The target is a MarR family transcriptional regulator from Alphaproteobacteria, possibly a single domain of it: MHMLGRLRAKHFYTPVMADRAMDVMLSLFVGELQSSPVSDTALAVGNMLSPEEATAVIDRLVQAGLVAVSGEEPERRTVGLTPLGSARMRSYVSDYPDV

The starting binder is a nanobody of 113 residues: QVQLQESGGGLVQAGGSLRLSCAASGNILRFMPLGWYRQAPGKEREFVAAIGFSGRTNYADSVKGRFTISRDNAKNTVYLQMNSLKPEDTAVYYCASIFGGYWGQGTQVTVSS

The two are predicted to dock like this:
């Protein structure tokens, strides 16, 4: 139940940064479930983040081993969950009741 | 199958209040940012408010202080509380997934002077 809360405490010092990380991770998990590539631009727009805020969140998640970035073009790079990130998200969402 | 269904629209006098609901079906939408857009006749659709799974919110300047978006993750339902309504708020209100491109059918809100 507390995996993202533990990640928040470990890698982020403010509630705003941790909430941004959670929303980004959930968006990436949804993209994985839909087999849809997710760009860094789409993450920023869809999560109400500036390009700079999105970059900061993504960089911290890469540093934590949860996210990987691929591609050579800055505005066309794809962002995805690593195997560790995917496993952590599957564990996290499995604790939510189906409705 | 992913669906968004709005309800709660209607006719209200200026200064009044309405509460819109958006029921999202499909587990995938429960984790996405969801929000409201509106479209008045002859105008482009415009952003109103959005809320993420974490509870982070964003509002258009024209509705800040009057509208409140909230989310019940257990019911997979998003609400828009609209207070101090003005004739300018008259529009069809659409629930949408901000990230995924899913749209509801819309609910009419009419504010009379």

The site is largely helical. The target's D19, R20 and D23 form a charged patch, while its L26, V30, Y92, V93 and nearby Y96 offer a hydrophobic surface, with Q34 at one edge. Another stretch runs from V38 through A42, G46 and N47 to M48. The nanobody approaches with all three CDR loops, and its residues are numbered sequentially, not by an antibody scheme. All structures and binding effects here are computed predictions, with no experimental measurement behind them. Each step is compared with the parent, meaning the best design so far.

The first step is R30K in CDR1, and it ranks about level with the parent. The arginine donates a hydrogen bond to the backbone of the target's P97, whereas lysine only grazes P97, D98 and V99. Either that bond contributes little, or keeping a positive charge near the acidic D98 is enough.

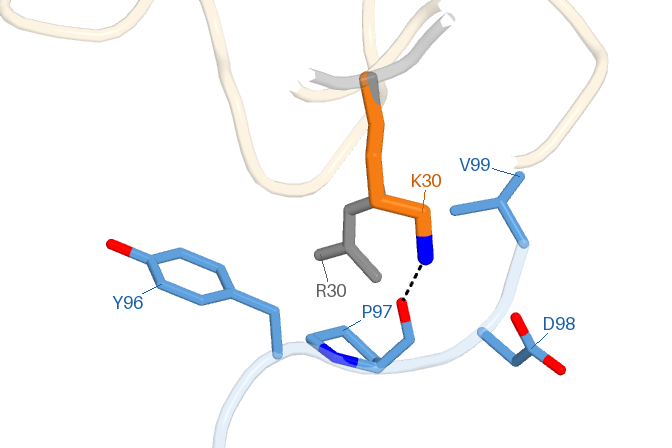
R30K is shown beside the target's P97, D98 and V99, with the old side chain in gray, the new one in orange and target residues in blue. The close-ups each come from a single predicted structure, whose polar contacts are dashed; the text counts only contacts that most of the models share.

F53M, in CDR2, is strongly disfavored by the calculation. The phenylalanine lies against the target's L26 and Y96, and with methionine the complex can no longer be placed reliably. Methionine is also hydrophobic, so the result suggests that this surface needs the breadth and rigidity of a ring.

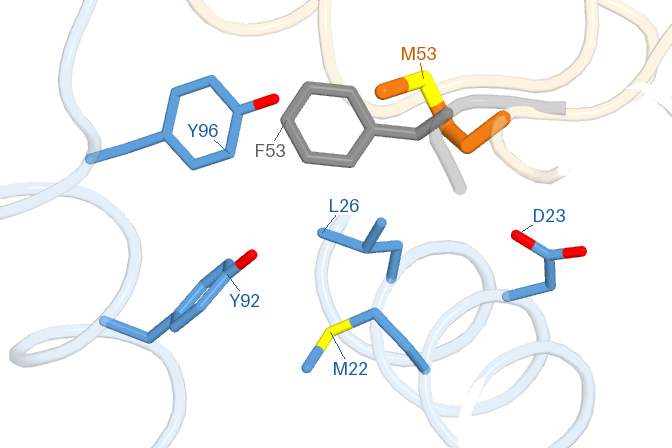
F53M is shown with the target's L26, Y92 and Y96.

Next door, S54G ranks worse. The serine rests on the target's D19 and hydrogen-bonds to D23 through both its side chain and its backbone. The glycine variant has no dependable docked position. Glycine removes the hydroxyl and also frees the backbone, and either effect could unsettle CDR2.

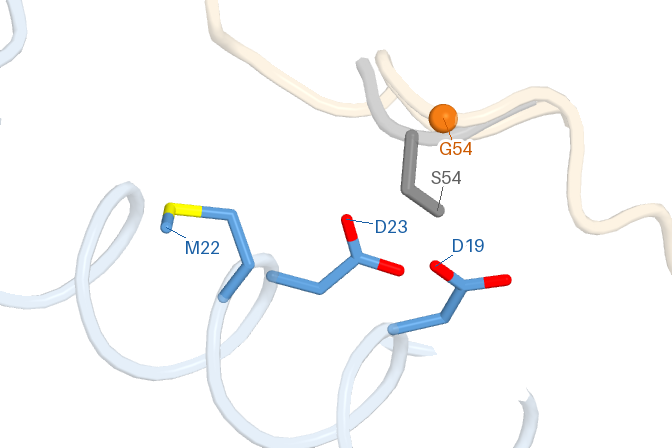
S54G is shown with the target's D19, M22 and D23.

With R56E, the modelled interface deteriorates sharply. This CDR2 arginine forms a salt bridge with the target's D23, lies along D19 and R20, and hydrogen-bonds to the backbone of N47 and M48. With glutamate, the docking becomes uncertain. A negative charge might seem to suit the neighboring R20, but losing the bridge and facing the acidic D19 and D23 probably outweighs any such benefit.

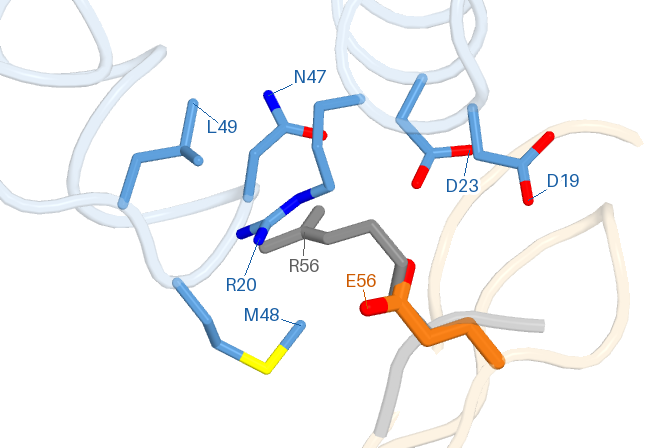
R56E is shown with the target's D19, R20, D23, N47 and M48.

Back in CDR1, I28A leaves the ranking essentially unchanged. Isoleucine covers the target's V30 and Q34, which alanine scarcely reaches. Removing most of the side chain has no clear cost, so this packing appears to be peripheral.

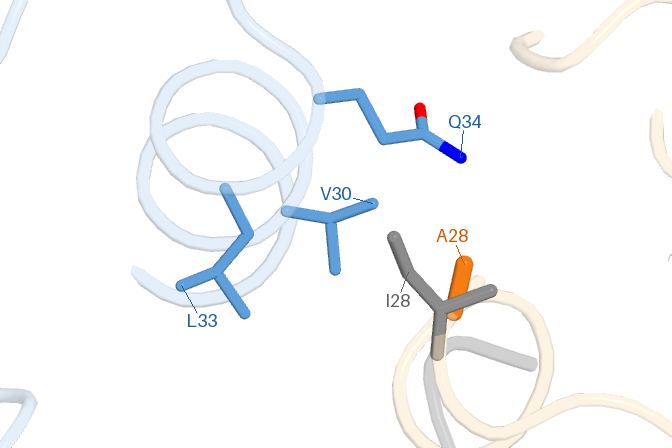
I28A is shown with the target's V30, L33 and Q34.

R56S scores below the parent. Serine is too short to reproduce the arginine's salt bridge to the target's D23 or its reach to the backbone of N47 and M48, and the model settles on no reliable arrangement. The penalty is smaller than with glutamate. A reasonable reading is that removing the arginine costs something, and putting the opposite charge in its place costs more.

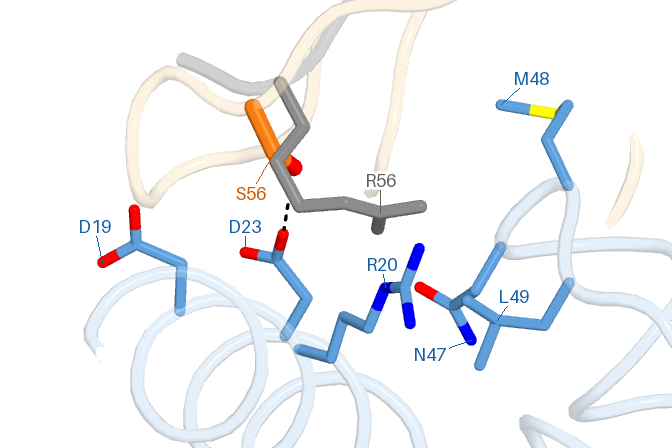
R56S is shown with the target's D19, R20, D23, N47 and M48.

The next step combines I28E and F31M in CDR1, and the pair ranks far worse. In the parent, I28 meets the target's V30 and Q34, and F31 sits on its L26 and V93. The variant cannot be docked with confidence. One replacement brings a charge toward a partly nonpolar surface, and the other takes a ring off a hydrophobic patch. The tolerance of alanine at 28 says little about glutamate, so the loss cannot be assigned to either replacement alone.

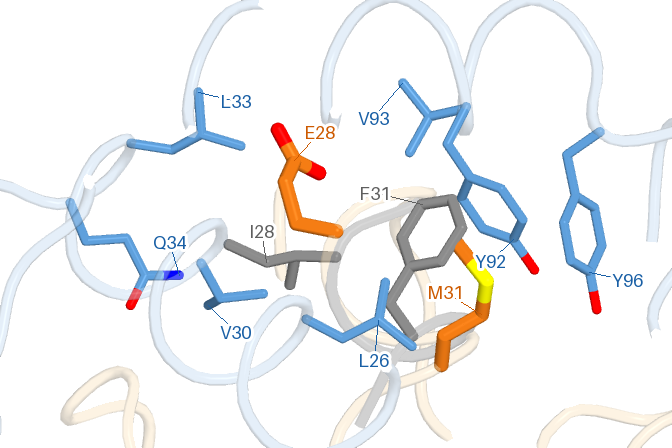
I28E and F31M are shown with the target's L26, V30, Q34 and V93.

F53L falls far below the parent. The ring's contacts with the target's L26 and Y96 give way to a complex with no well-defined orientation. Leucine is less flexible than methionine, yet it too is heavily penalized, which strengthens the inference that aromatic shape or size matters here.

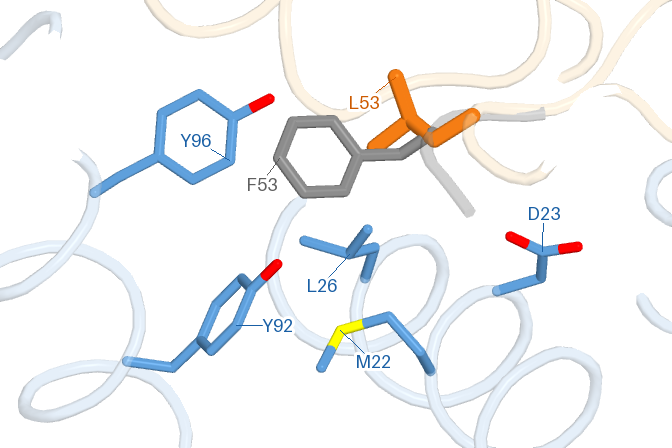
F53L is shown with the target's L26, Y92 and Y96.

The calculation is indifferent to Y102K, in CDR3. The tyrosine hydrogen-bonds to the target's Q34, while lysine makes no lasting contact. A hydrogen bond near the edge of an interface competes with water, which may be why this one seems dispensable.

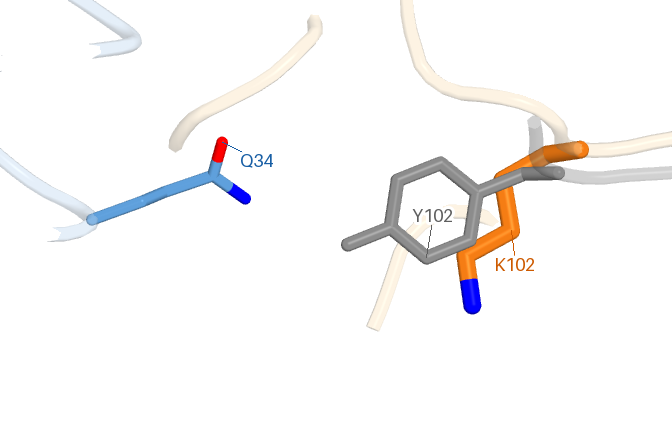
Y102K is shown with the target's Q34.

S54D in CDR2 and I98A in CDR3 together score about the same as the parent. The aspartate gives up the serine's hold on the target's D19 and D23, as one might expect of an acid among acids, while alanine still touches the target's G46.

The nanobody also shifts. Its F31 and F53 leave the target's L26, and its I28 trades Q34 for F29. Meanwhile the binder's M32 reaches the target's L26, and its P33 reaches D23. These new contacts may offset the losses, so the serine's bonds are not indispensable in every arrangement. Neither replacement is kept, and the starting design remains the parent.

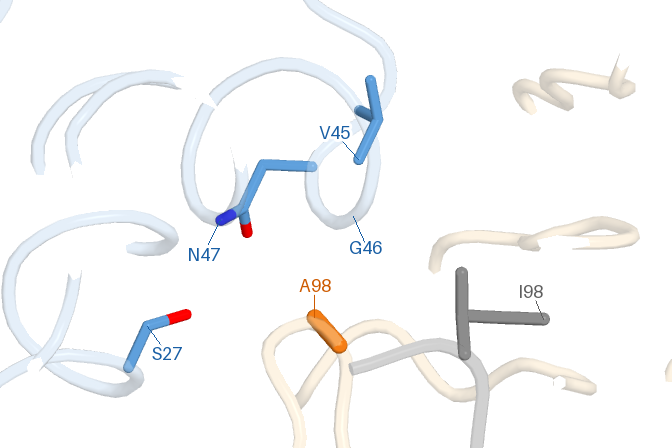
I98A is shown with the target's S27, V45, G46 and N47.

M32L, in CDR1, is favored by the calculation. Methionine and leucine both rest on the target's V30, so the contacts alone do not explain the gain. Leucine has fewer rotatable bonds and may fit the same space with less loss of freedom. This design becomes the parent.

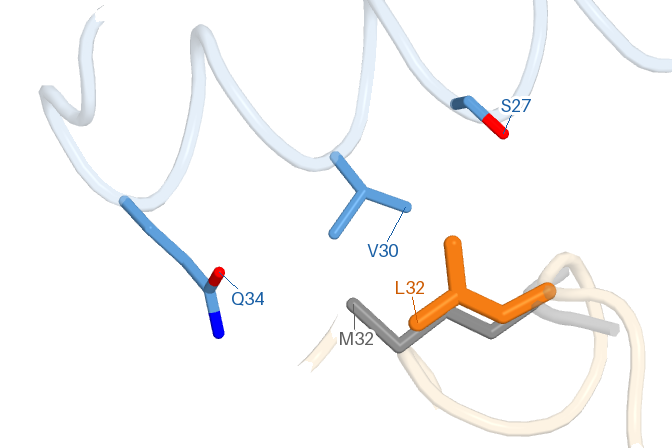
M32L is shown with the target's S27, V30 and Q34.

L32I ranks much worse than this new parent. The leucine's contact with the target's V30 is replaced by an uncertain docking. The two side chains are isomers, but isoleucine branches at the beta carbon, right beside the backbone, whereas leucine and methionine do not. That early branch may crowd the loop or the target surface. Leucine stays.

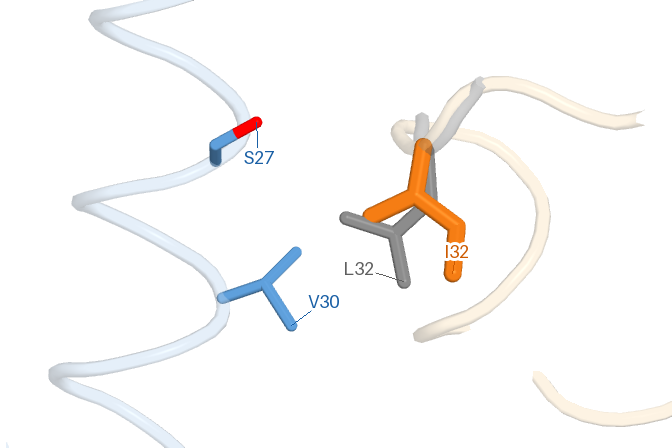
L32I is shown with the target's S27 and V30.

With G52T in CDR2, the modelled interface improves. Glycine hardly reaches the target's D23 and M48, whereas threonine both presses against D23 and hydrogen-bonds to it. A small hydroxyl side chain is a natural partner for a carboxylate, and it probably fills space that glycine leaves empty.

The neighbors adjust as well. The binder's R56 is no longer close to the like charge of the target's R20, although it gives up its bond to the M48 backbone. The binder's F53 loses a backbone bond to the target's D23, and its F99 gains contact with L43. The benefit may be the net result of these changes. T52 joins L32 in the parent.

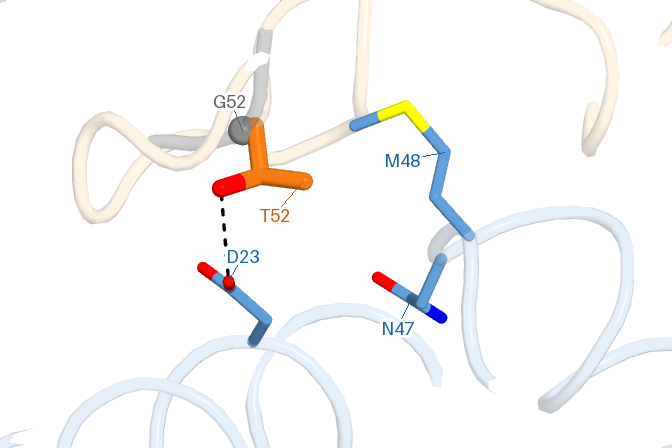
G52T is shown with the target's D23, N47 and M48.

Y102T makes no appreciable difference to the ranking. Threonine keeps a hydroxyl but is much shorter than tyrosine, and the hydrogen bond to the target's Q34 disappears with nothing steady in its place. As with lysine, the bond appears to matter little. The parent keeps its tyrosine.

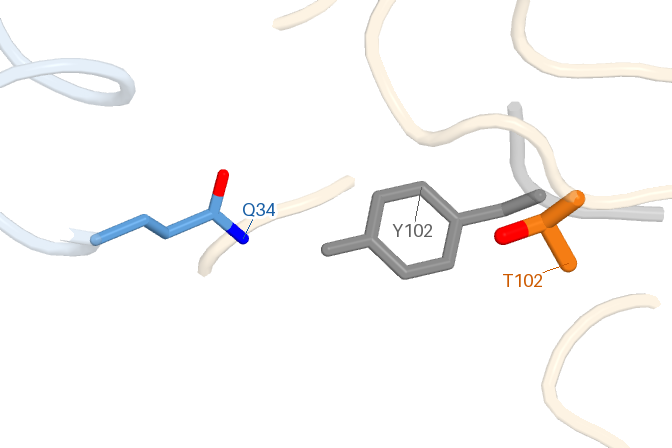
Y102T is shown with the target's Q34.

I28L also scores on a par with the parent. Leucine retains the contacts with the target's V30 and Q34 and extends to L33. Neither trimming this side chain to alanine nor spreading its contact moves the ranking, which suggests that extra hydrophobic packing at this edge earns little. Isoleucine is retained.

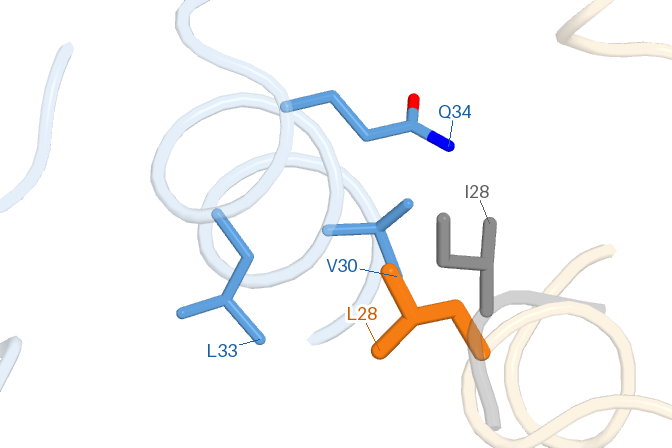
I28L is shown with the target's V30, L33 and Q34.

The calculation heavily disfavors F53I. Isoleucine still touches the target's L26 but no longer reaches Y96. Elsewhere, the binder's T52 gains contact with the target's M48 and its I98 with G46, while its P33 loses N47. Methionine, leucine and isoleucine all rank far below phenylalanine, and this variant offers a likely reason: the ring spans L26 and Y96 in a way that these aliphatic side chains do not.

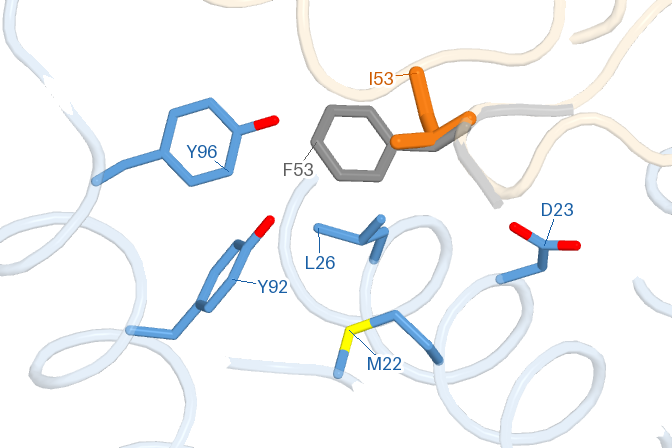
F53I is shown with the target's L26, Y92 and Y96.

T52R scores far below the parent. The threonine's close, hydrogen-bonded fit against the target's D23 is lost, and no trustworthy complex emerges. Arginine could in principle pair with that aspartate, but the binder's R56 already does so. A position that accepts glycine and prefers threonine probably has no room for such a long side chain.

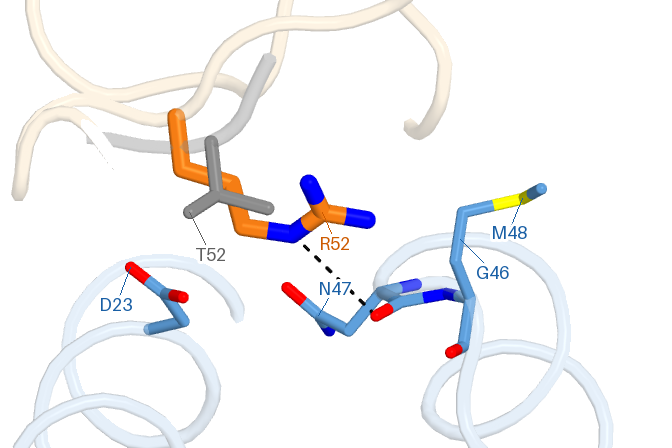
T52R is shown with the target's D23, G46, N47 and M48.

When R30P in CDR1 is combined with S54N in CDR2, the modelled interface deteriorates greatly. Proline keeps neither the arginine's contact with the target's Y96 nor its bond to the P97 backbone. Asparagine still touches the target's D19 and hydrogen-bonds to D23, but the backbone bond from position 54 is gone.

The nanobody moves, too. Its I28 leaves the target's V30 and Q34 for F29, and its F31 comes off L26, while its L32 picks up L26 and its T52 picks up M48. Proline's restricted backbone could be reshaping CDR1, but neither replacement is tested alone, so the cause remains open.

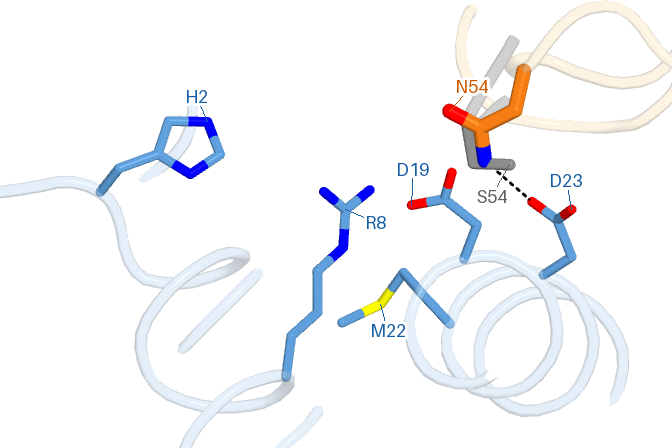
S54N is shown with the target's D19, M22 and D23.

I98L and F99L, made together in CDR3, rank better than the parent. In this background, position 98 has no persistent target contact with either side chain. The parent's F99 spreads over the target's S27, V38, A42, L43 and G46, whereas leucine touches only A42 and G46. At the same time, the binder's L32 gains contact with the target's S27.

A smaller footprint thus accompanies a better prediction. Removing the ring may let L32 settle closer, or the replacement at 98 may help the shape of the loop, and the two cannot be separated here. Both are carried forward.

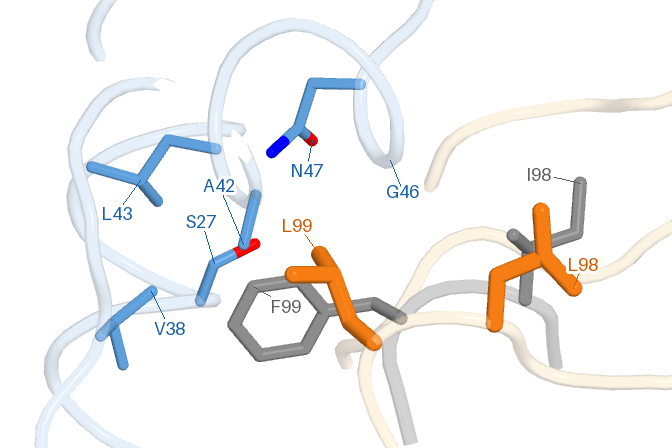
I98L and F99L are shown with the target's S27, V38, A42, L43 and G46.

The best design overall carries M32L, G52T, I98L and F99L. It ranks far above the starting nanobody, and its interface is predicted with confidence. Its sequence is: QVQLQESGGGLVQAGGSLRLSCAASGNILRFLPLGWYRQAPGKEREFVAAITFSGRTNYADSVKGRFTISRDNAKNTVYLQMNSLKPEDTAVYYCASLLGGYWGQGTQVTVSS

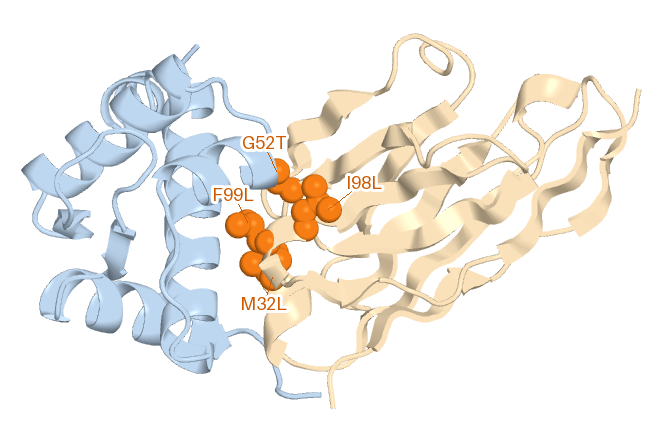
The whole final complex is shown with the target in pale blue, the binder in pale orange and the side chains that differ from the start as orange spheres.

The predictions favor a binder that surrounds the target's D23 with well-fitted polar groups from CDR2. That means a small hydrogen-bonding threonine at 52 and an arginine at 56, long enough to form the salt bridge and reach the target's N47 backbone. Serine at 54 adds to this network and is preferred to glycine, although a shifted complex can manage without it.

On the hydrophobic surface, the calculations favor an aromatic ring at binder position 53 across the target's L26 and Y96, and leucine at 32 against its S27 and V30. The binder's F31 covers the same patch and is prudent to keep, though it is never varied alone. In CDR3, leucines at 98 and 99 are favored as a pair, with the latter resting on the target's A42 and G46.

Binder positions 28 and 102 look permissive for the single replacements tried, and 30 accepts lysine. The predictions argue against aliphatic substitutes for the ring at 53, beta branching at 32, a bulky charged residue at 52, and an acidic or short side chain at 56. They also disfavor I28E with F31M, and R30P with S54N. Across these steps, the modelled interface responds more to the shape and charge of a few central side chains than to added contact at its edges.